# Reading the interface between a minibinder and a pentapeptide repeat protein

The starting design is a 93-residue minibinder that lays its second and third helices across the loops of a pentapeptide repeat-containing protein from an unclassified Synechococcus.

Target sequence: IEANLSQANLIWANLSGANLSGANLSGANLSGADLSRADLRGANLRGAKLGGTNLKGANLWGAKLSPGWDQFADLKGAILPDGAIHP

Starting design: SMSEEETEEKLEELIKALEKVRKMYGINEILIKNMIKQIREKVKDRKEAETEEEKEKIKEQVLVMVDALREEAPIKEEDMEEIREKVKELFSQ

A model of the two together, with the target as the first chain:
């Protein structure tokens, strides 16, 4: 069963290295959360707040995201939804 | 650019402001520690930044990060402004 964290309050949560592949994070507040090196493949992140979120080295392959999702998120080394590696 | 000593002083001032708000509004200590850990990472990132655009983005990331405090407690605007000012002093100098 994939995690259902829709609308969850995850402000500043330490989720580094977490396996969140396929998770429902729609509308979750991830402001300032540490998702470094997290597995977010195929996760639903539509409407999630990602300002200040640490996504260094995270795997976002196939993740579903809203326009502008990458503003103010830290994406160094992340695998982006299209498979490119962020510089 | 700021010296390492000046940077540490400004970081300590920011941490003190965050602890003041944590105590005043009863915010979970572990959440504040997590936030402080991320801010220390951003200080390191700023040292490695090569362009003014990168430095400005880092500052904005931290400003958005601390603004999320208002989601944990009904923090007065004046207390939030003190925190934002300390962020600006740390990341703009």
């Amino acid at each position: 069963i994939e995690a259902n964290l829709s609308q969850a309050n995850l402000i500043w949560a330490n989720l580094s290295g977490a396996n969140l592949s396929g998770a429902n994070l729609s509308g979750a507040n991830l402001s300032g959360a540490d998702l470094s090196r997290a597995d977010l493949r195929g996760a639903n992140l539509r409407g999630a707040k990602l300002g200040g979120t640490n996504l260094k080295g995270a795997n976002l392959w196939g993740a579903k995201l809203s326009p502008g999702w990458d503003q103010f998120a830290d994406l160094k080394g992340a695998i982006l939804p299209d498979g490119a590696i962020h510089p | 650019s700021m010296s390492e000593e000046e940077t540490e002083e400004k970081l300590e001032e920011l941490i003190k402001a965050l602890e003041k708000v944590r105590k005043m509004y009863g915010i979970n200590e572990i959440l504040i520690k997590n936030m402080i850990k991320q801010i220390r990472e951003k200080v390191k990132d700023r040292k490695e930044a090569e362009t003014e655009e990168e430095k400005e983005k880092i500052k904005e990331q931290v400003l958005v990060m601390v603004d999320a405090l208002r989601e944990e407690a009904p923090i007065k605007e004046e207390d939030m402004e003190e925190i934002r000012e300390k962020v600006k002093e740390l990341f703009s100098q």

At one end of the site, binder residues Leu31, Asn34, Met35, Ala68, Leu69 and Glu72 gather around target Trp12. In the middle, binder Met65 and Val64 lie over target Gly32 and Gly51, while binder Gln38 hydrogen-bonds to target Asp34 and Asn54. At the other end, binder Glu60 and Gln61 meet target Phe72, and binder Lys42 and Asp45 form salt bridges with target Asp74 and Lys56, respectively.

All structures and changes in binding described here come from computation, and none has been checked by experiment. Each design is compared with the template, meaning the best design so far, and mutations always refer to the binder.

## 1. p.Met35Trp and p.Met65His

Combining p.Met35Trp in helix 2 with p.Met65His in helix 3 is predicted to be severely damaging. In the template, Met35 rests against target Trp12, while Met65 covers target Gly32 and hydrogen-bonds to Trp12 through its backbone. The mutant cannot be placed reliably on the target. Rigid rings may fit poorly where flexible methionines sat, but neither mutation can be blamed individually.

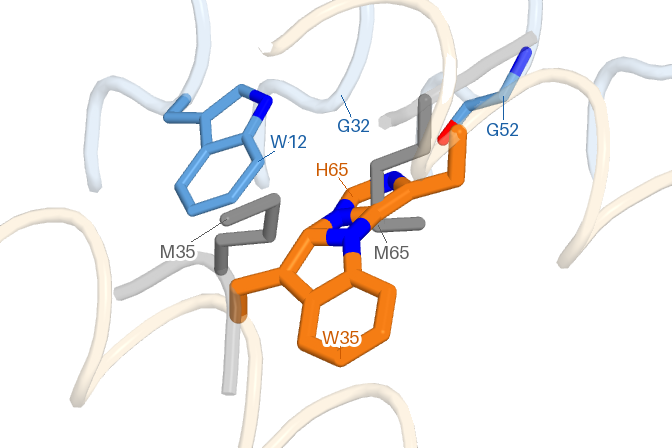
The p.Met65His and p.Met35Trp sites, with old side chains in gray, new ones in orange, and target Trp12, Gly32 and Gly52 in blue. Only one of the repeated predictions is pictured each time, with dashes for its possible hydrogen bonds; the text follows the consensus of the predictions, so the two can differ.

## 2. p.Glu41Gly

The helix 2 mutation p.Glu41Gly leaves predicted binding about the same. Neither glutamate nor glycine keeps a steady contact with the target here, so removing the side chain appears to cost the interface little. The starting design remains the template.

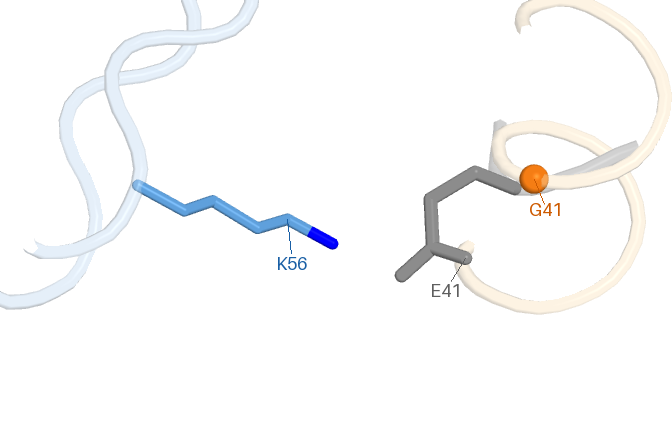
The p.Glu41Gly site with target Lys56.

## 3. p.Asn34Gln and p.Lys42Asn

Together, p.Asn34Gln and p.Lys42Asn in helix 2 give a predicted loss. Binder Asn34 originally touches target Trp12 and hydrogen-bonds to its backbone, and binder Lys42 pairs with target Asp74. Glutamine extends the amide by one carbon, and asparagine cannot supply lysine's charge. Either could matter, but the modelled placement is too uncertain to show what the new residues do.

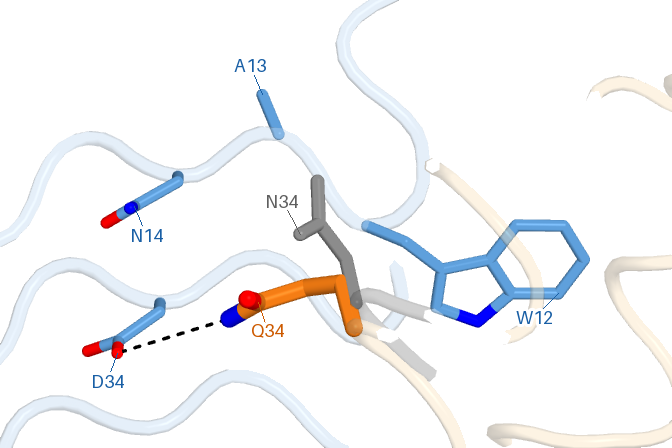
A close view of p.Asn34Gln with target Trp12, Ala13, Asn14 and Asp34.

## 4. p.Gln38His

In helix 2, p.Gln38His is predicted to diminish binding. Glutamine's hydrogen bonds to target Asp34 and Asn54 give way to one with the backbone of target Gly32, and the ring lies against target Trp12, Ala33 and Asp34. Binder Glu41 also ends up near the like charge of Asp34. The new packing apparently does not repay the loss of a well-matched amide.

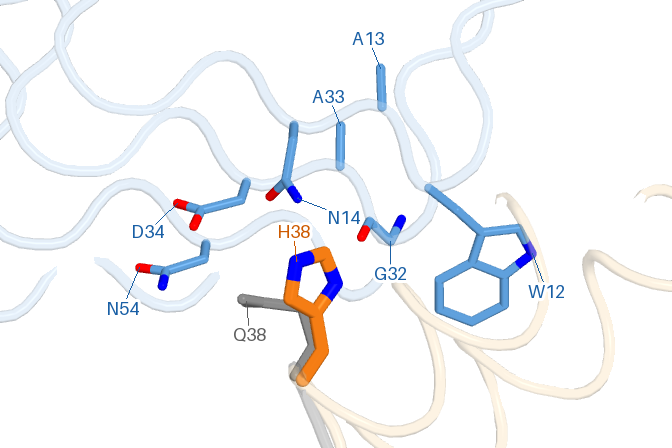
The mutation p.Gln38His among target Trp12, Gly32, Ala33, Asp34 and Asn54.

## 5. p.Glu72Lys

Reversing a charge in helix 3 with p.Glu72Lys brings a predicted gain. Glutamate hydrogen-bonds to target Asn9 and touches target Trp12, whereas lysine gives up that bond and lies along target Ile11 and Trp12. Elsewhere, binder Ile32 reaches Trp12, and binder Gln61 adds a hydrogen bond to the backbone of target Phe72. A plausible reading is that the hydrophobic patch suits lysine's hydrocarbon stem better than a carboxylate. This design becomes the template.

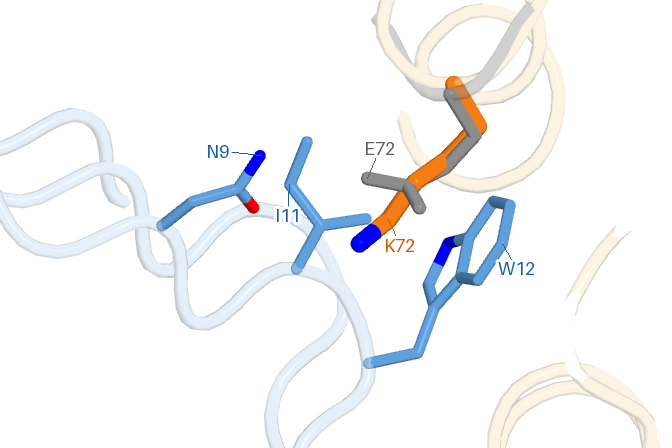
The p.Glu72Lys site beside target Asn9, Ile11 and Trp12.

## 6. p.Met35Gly and p.Glu60Gly

The pair p.Met35Gly in helix 2 and p.Glu60Gly in helix 3 is predicted to be advantageous. The old side chains lean on target Trp12 and Phe72, respectively, which the glycines only graze. Binder Met65 now packs against Trp12, while binder Asn34, Ala68 and Lys72 cease to, and the backbone of binder Glu71 gains a hydrogen bond to target Asn9.

Glycine usually destabilizes a helix, but here the space it frees may let the surfaces settle together differently. The two contributions cannot be separated, and both glycines join Lys72 in the template.

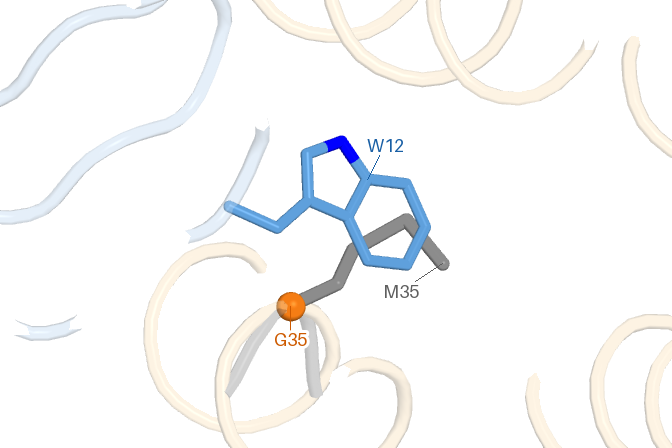
A close view of p.Met35Gly and target Trp12.

## 7. p.Gly26Lys

The loop mutation p.Gly26Lys is predicted to be tolerated, with no clear change in binding. Neither residue engages the target in a lasting way, so the added charge has no evident partner. The template keeps its glycine.

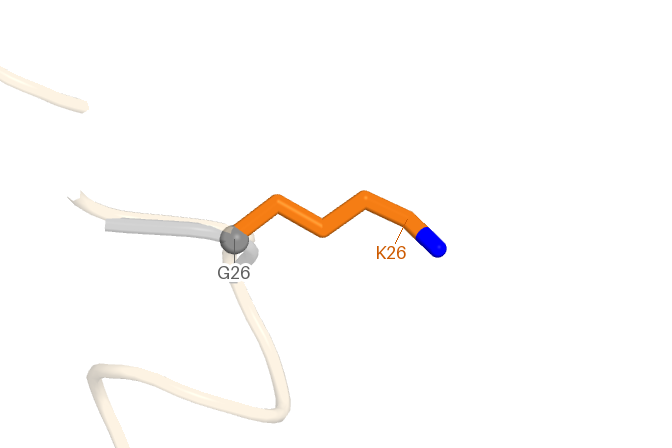
The p.Gly26Lys site, with no target residue near enough to draw.

## 8. p.Leu69His

A large predicted loss follows from p.Leu69His in helix 3. Histidine still touches target Trp12, as leucine does, but binder Leu31 loses that ring and binder Glu71 loses its backbone bond to target Asn9. The polar imidazole is probably a poor substitute for leucine in the hydrophobic cluster around the tryptophan.

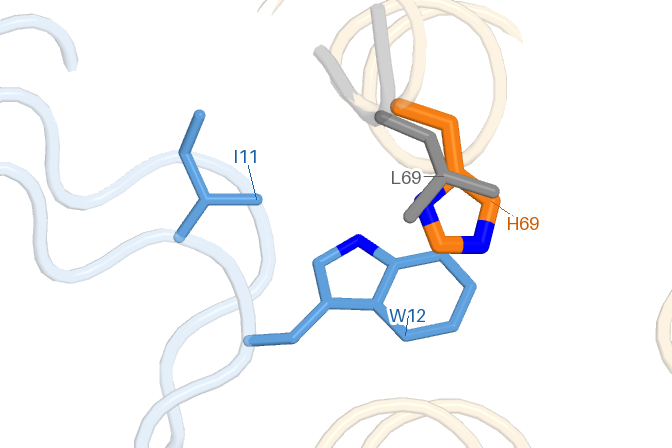
The mutation p.Leu69His next to target Ile11 and Trp12.

## 9. p.Lys42His

Binding is predicted to diminish with p.Lys42His in helix 2. The salt bridge to target Asp74 disappears, and histidine, shorter and mostly uncharged, merely brushes target Gly52. A new salt bridge between binder Glu41 and target Lys56 does not appear to compensate. Position 42 seems to need lysine's reach and positive charge.

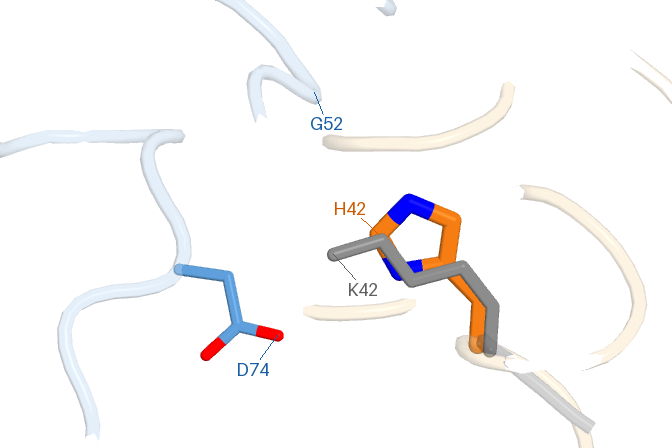
The p.Lys42His site with target Gly52 and Asp74.

## 10. p.Met65Trp

Enlarging a helix 3 side chain through p.Met65Trp is predicted to be highly damaging. Tryptophan keeps methionine's contacts with target Trp12 and Gly32, reaches target Gly52 and hydrogen-bonds to the Gly32 backbone. On helix 2, however, Asn34 loses its bond to the Trp12 backbone, and Gln38 loses its bonds to target Asp34 and Asn54. The bulky ring may prop the neighbouring helix away from its partners, so that local additions come at the expense of the wider interface.

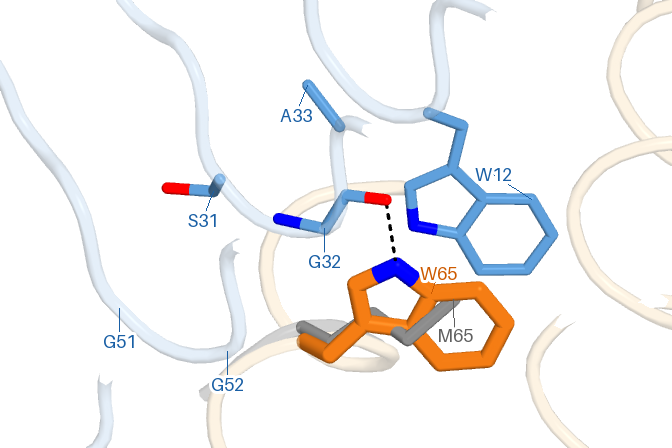
The mutation p.Met65Trp among target Trp12, Gly32, Gly51 and Gly52.

## 11. p.Asp45Glu

Lengthening an acidic side chain in helix 2 with p.Asp45Glu produces a predicted loss. Both residues form a salt bridge with target Lys56 and sit near the like charge of target Asp74. The contacts do not explain the difference.

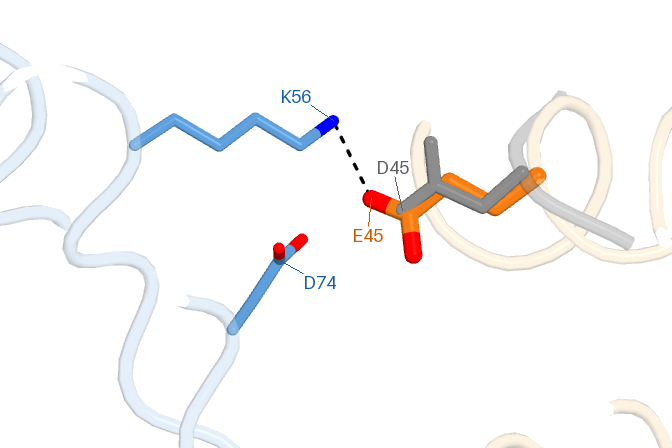
A close view of p.Asp45Glu with target Lys56 and Asp74.

## 12. p.Ile32Gln and p.Gln38Leu

The helix 2 combination of p.Ile32Gln and p.Gln38Leu is predicted to be damaging. Position 32 nearly lets go of target Trp12. Leu38 touches target Gly32 and Asn54 but cannot make glutamine's hydrogen bonds to target Asp34 and Asn54, and binder Lys72 loses contact with target Ile11. The result agrees with design 4 in suggesting that the amide at position 38 matters, although the change at position 32 may contribute too.

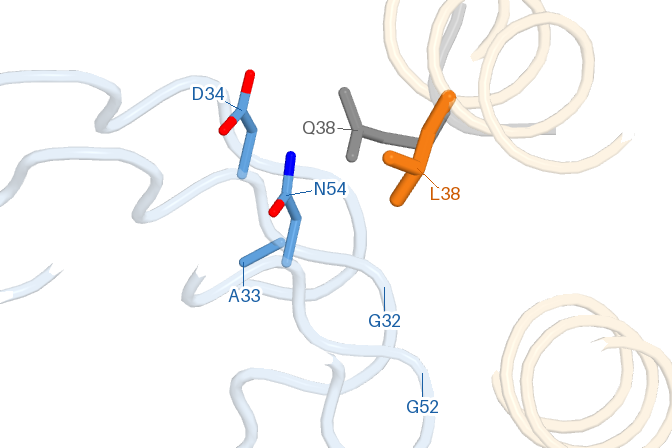
The p.Gln38Leu site with target Gly32, Asp34 and Asn54.

## 13. p.Leu31Pro

With p.Leu31Pro in helix 2, predicted binding is essentially unchanged. Proline takes over leucine's contact with target Trp12, and binder Leu18 and Val66 also reach the ring, while binder Glu71 loses its backbone bond to target Asn9. Proline often disrupts helices, but here it seems to preserve an adequate nonpolar surface. The mutation is not carried forward.

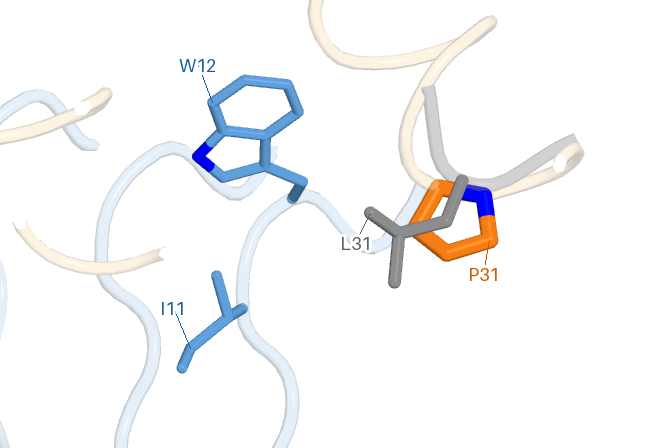
The mutation p.Leu31Pro beside target Ile11 and Trp12.

## 14. p.Met65Glu

Placing an acid in helix 3 through p.Met65Glu is predicted to diminish binding sharply. Glutamate retains the backbone hydrogen bond to target Trp12 and the packing against Trp12 and target Gly32, so the contacts alone offer no explanation. A likely cost is stripping water from a carboxylate without giving it a positive partner, a penalty that methionine avoids.

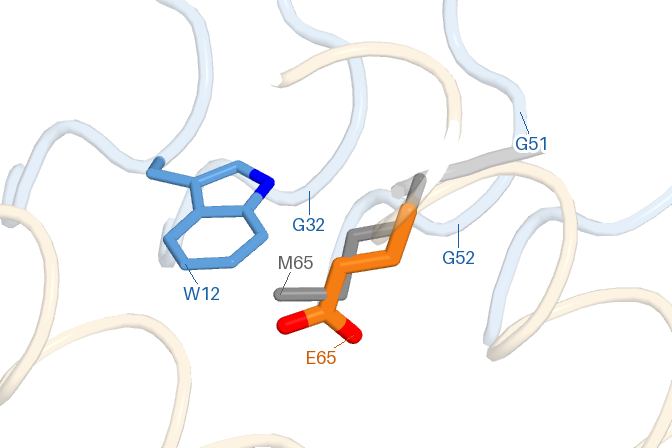
A close view of p.Met65Glu with target Trp12, Gly32, Gly51 and Gly52.

## 15. p.Lys72Ile

The helix 3 mutation p.Lys72Ile is predicted to be tolerated, on a par with the template. Isoleucine rests on target Ile11 just as lysine does, though binder Glu71 loses its backbone bond to target Asn9. This suggests that the predicted gain in design 5 owes more to replacing glutamate with a side chain that packs on Ile11 than to adding positive charge. Lysine stays in the template.

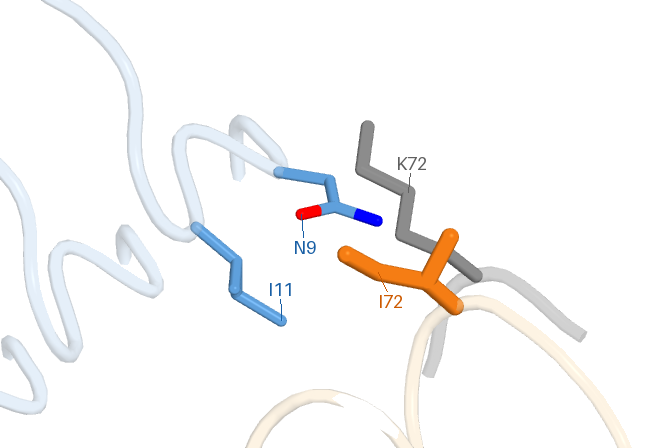
The p.Lys72Ile site next to target Asn9 and Ile11.

## 16. p.Gly35Phe and p.Lys57Tyr

Introducing p.Gly35Phe in helix 2 and p.Lys57Tyr in helix 3 leads to a large predicted loss. Phe35 restores packing on target Trp12. Tyr57, replacing a lysine that hardly reaches the target, lies against target Phe72 and hydrogen-bonds to the backbones of target Asp70 and Phe72. Meanwhile, binder Met65 trades its packing on Trp12 for target Gly52.

Bulk at position 35 may undo the arrangement reached in design 6. That would also fit design 1, but position 35 changes alongside another residue in each case, so the idea remains tentative.

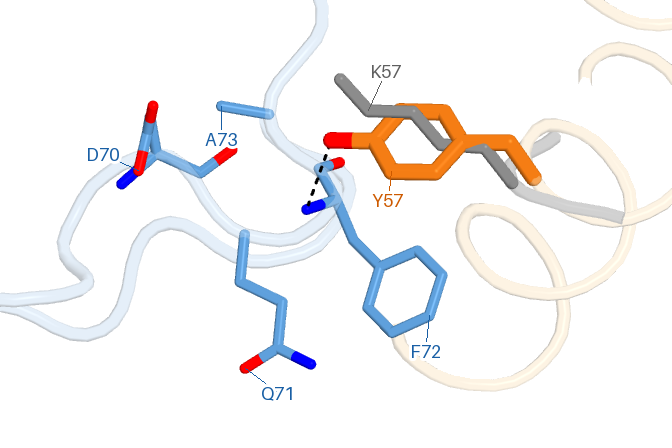
The mutation p.Lys57Tyr with target Asp70, Gln71, Phe72 and Ala73.

## 17. p.Gln61Phe

In helix 3, p.Gln61Phe is predicted to boost binding. Glutamine touches target Gly52 and Phe72 and hydrogen-bonds to the backbones of target Phe72 and Ala73. Phenylalanine forgoes those bonds and spreads across target Gly52, Thr53, Asn54, Ala73 and Asp74. Covering these loops with a flat ring appears to outweigh both the lost bonds and a new approach of binder Lys42 to the like charge of target Lys56. Phe61 enters the template.

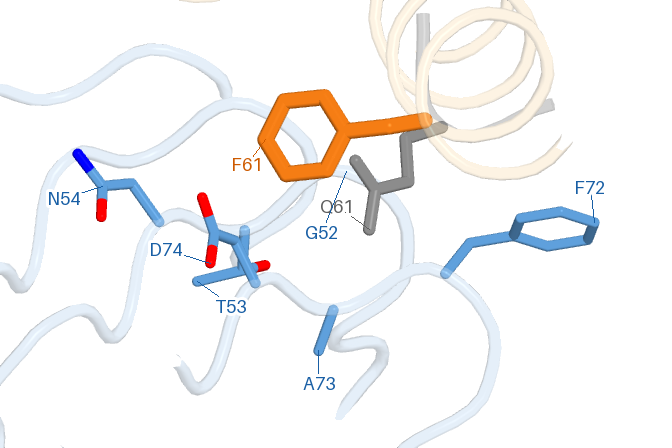
The p.Gln61Phe site among target Gly52, Thr53, Asn54, Phe72, Ala73 and Asp74.

## 18. p.Gly26Lys and p.Phe61Glu

Pairing p.Gly26Lys in the loop with p.Phe61Glu in helix 3 results in a predicted loss. Position 26 again has no stable partner. Glu61 exchanges the ring's broad coverage for contact with target Phe72 and brings negative charge near target Asp74, while binder Lys57 gains a bond to the backbone of target Ala73 and binder Lys42 is no longer near target Lys56. Since p.Gly26Lys alone is neutral in design 7, position 61 is the probable cause.

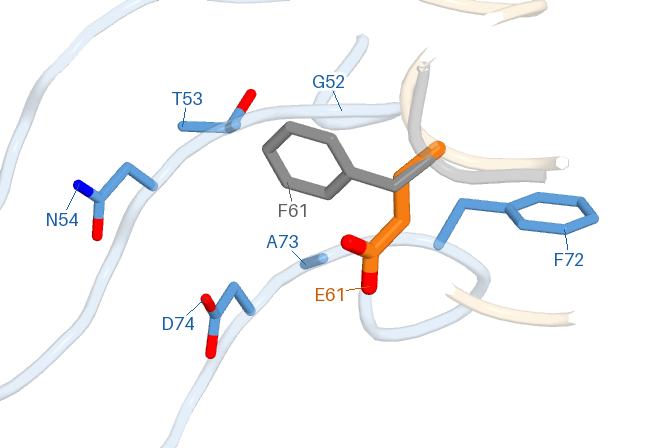
A close view of p.Phe61Glu with target Gly52, Asn54, Phe72 and Asp74.

## 19. p.Leu69Ser

Shortening a helix 3 side chain with p.Leu69Ser is predicted to be severely damaging. Leucine lies against target Trp12, whereas the serine mutant yields no dependable bound arrangement. Taken with design 8, this suggests that position 69 needs a substantial nonpolar side chain, since a polar ring and a small hydroxyl group both fare poorly.

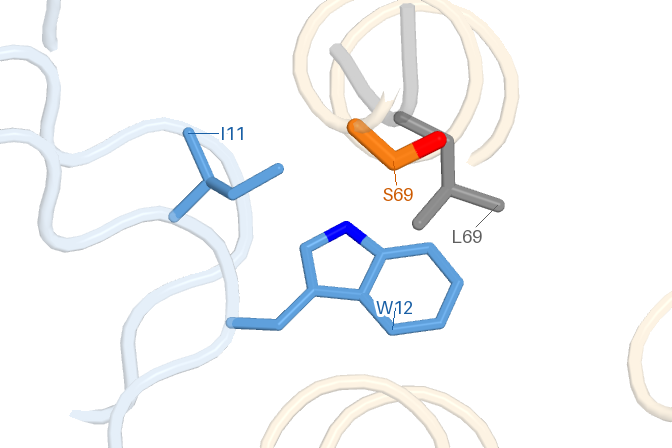
The p.Leu69Ser variant laid onto the template's pose, with target Ile11 and Trp12.

## The resulting design and what the target asks of a binder

The best design overall is design 17, which carries p.Met35Gly, p.Glu60Gly, p.Gln61Phe and p.Glu72Lys. It shows a large predicted gain over the start, and its interface is modelled with confidence.

Final sequence: SMSEEETEEKLEELIKALEKVRKMYGINEILIKNGIKQIREKVKDRKEAETEEEKEKIKGFVLVMVDALREKAPIKEEDMEEIREKVKELFSQ

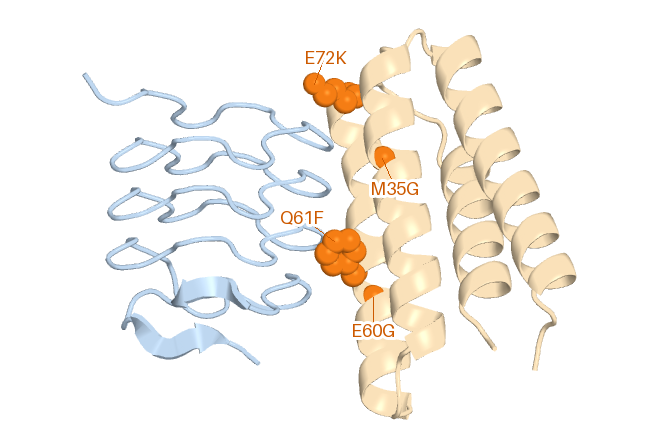
The whole final complex, with the target in pale blue, the binder in pale orange and the side chains that differ from the start as orange spheres.

The predictions favor a nonpolar cradle for target Trp12, built from binder Leu31, Ile32, Met65 and Leu69, with binder Asn34 bonding to the tryptophan's backbone. Leucine at 69 and methionine at 65 look especially important, whereas position 31 also accepts proline. Beside target Ile11, binder position 72 does about equally well with lysine or isoleucine. Glycines at binder positions 35 and 60 are favored as a pair.

Across the rest of the site, the predictions favor phenylalanine at binder position 61 to cover the target loops, and glutamine at 38 to hydrogen-bond with target Asp34 and Asn54. Binder Lys42 and Asp45 are the preferred partners for target Asp74 and Lys56.

They argue against polar residues at binder position 69, a bulky ring or an acid at 65, glutamate at 45, 61 or 72 and, less certainly, a large aromatic at 35. They also caution against adding contacts at the cost of the Gln38 hydrogen bonds or of the packing of binder Met65 on target Trp12.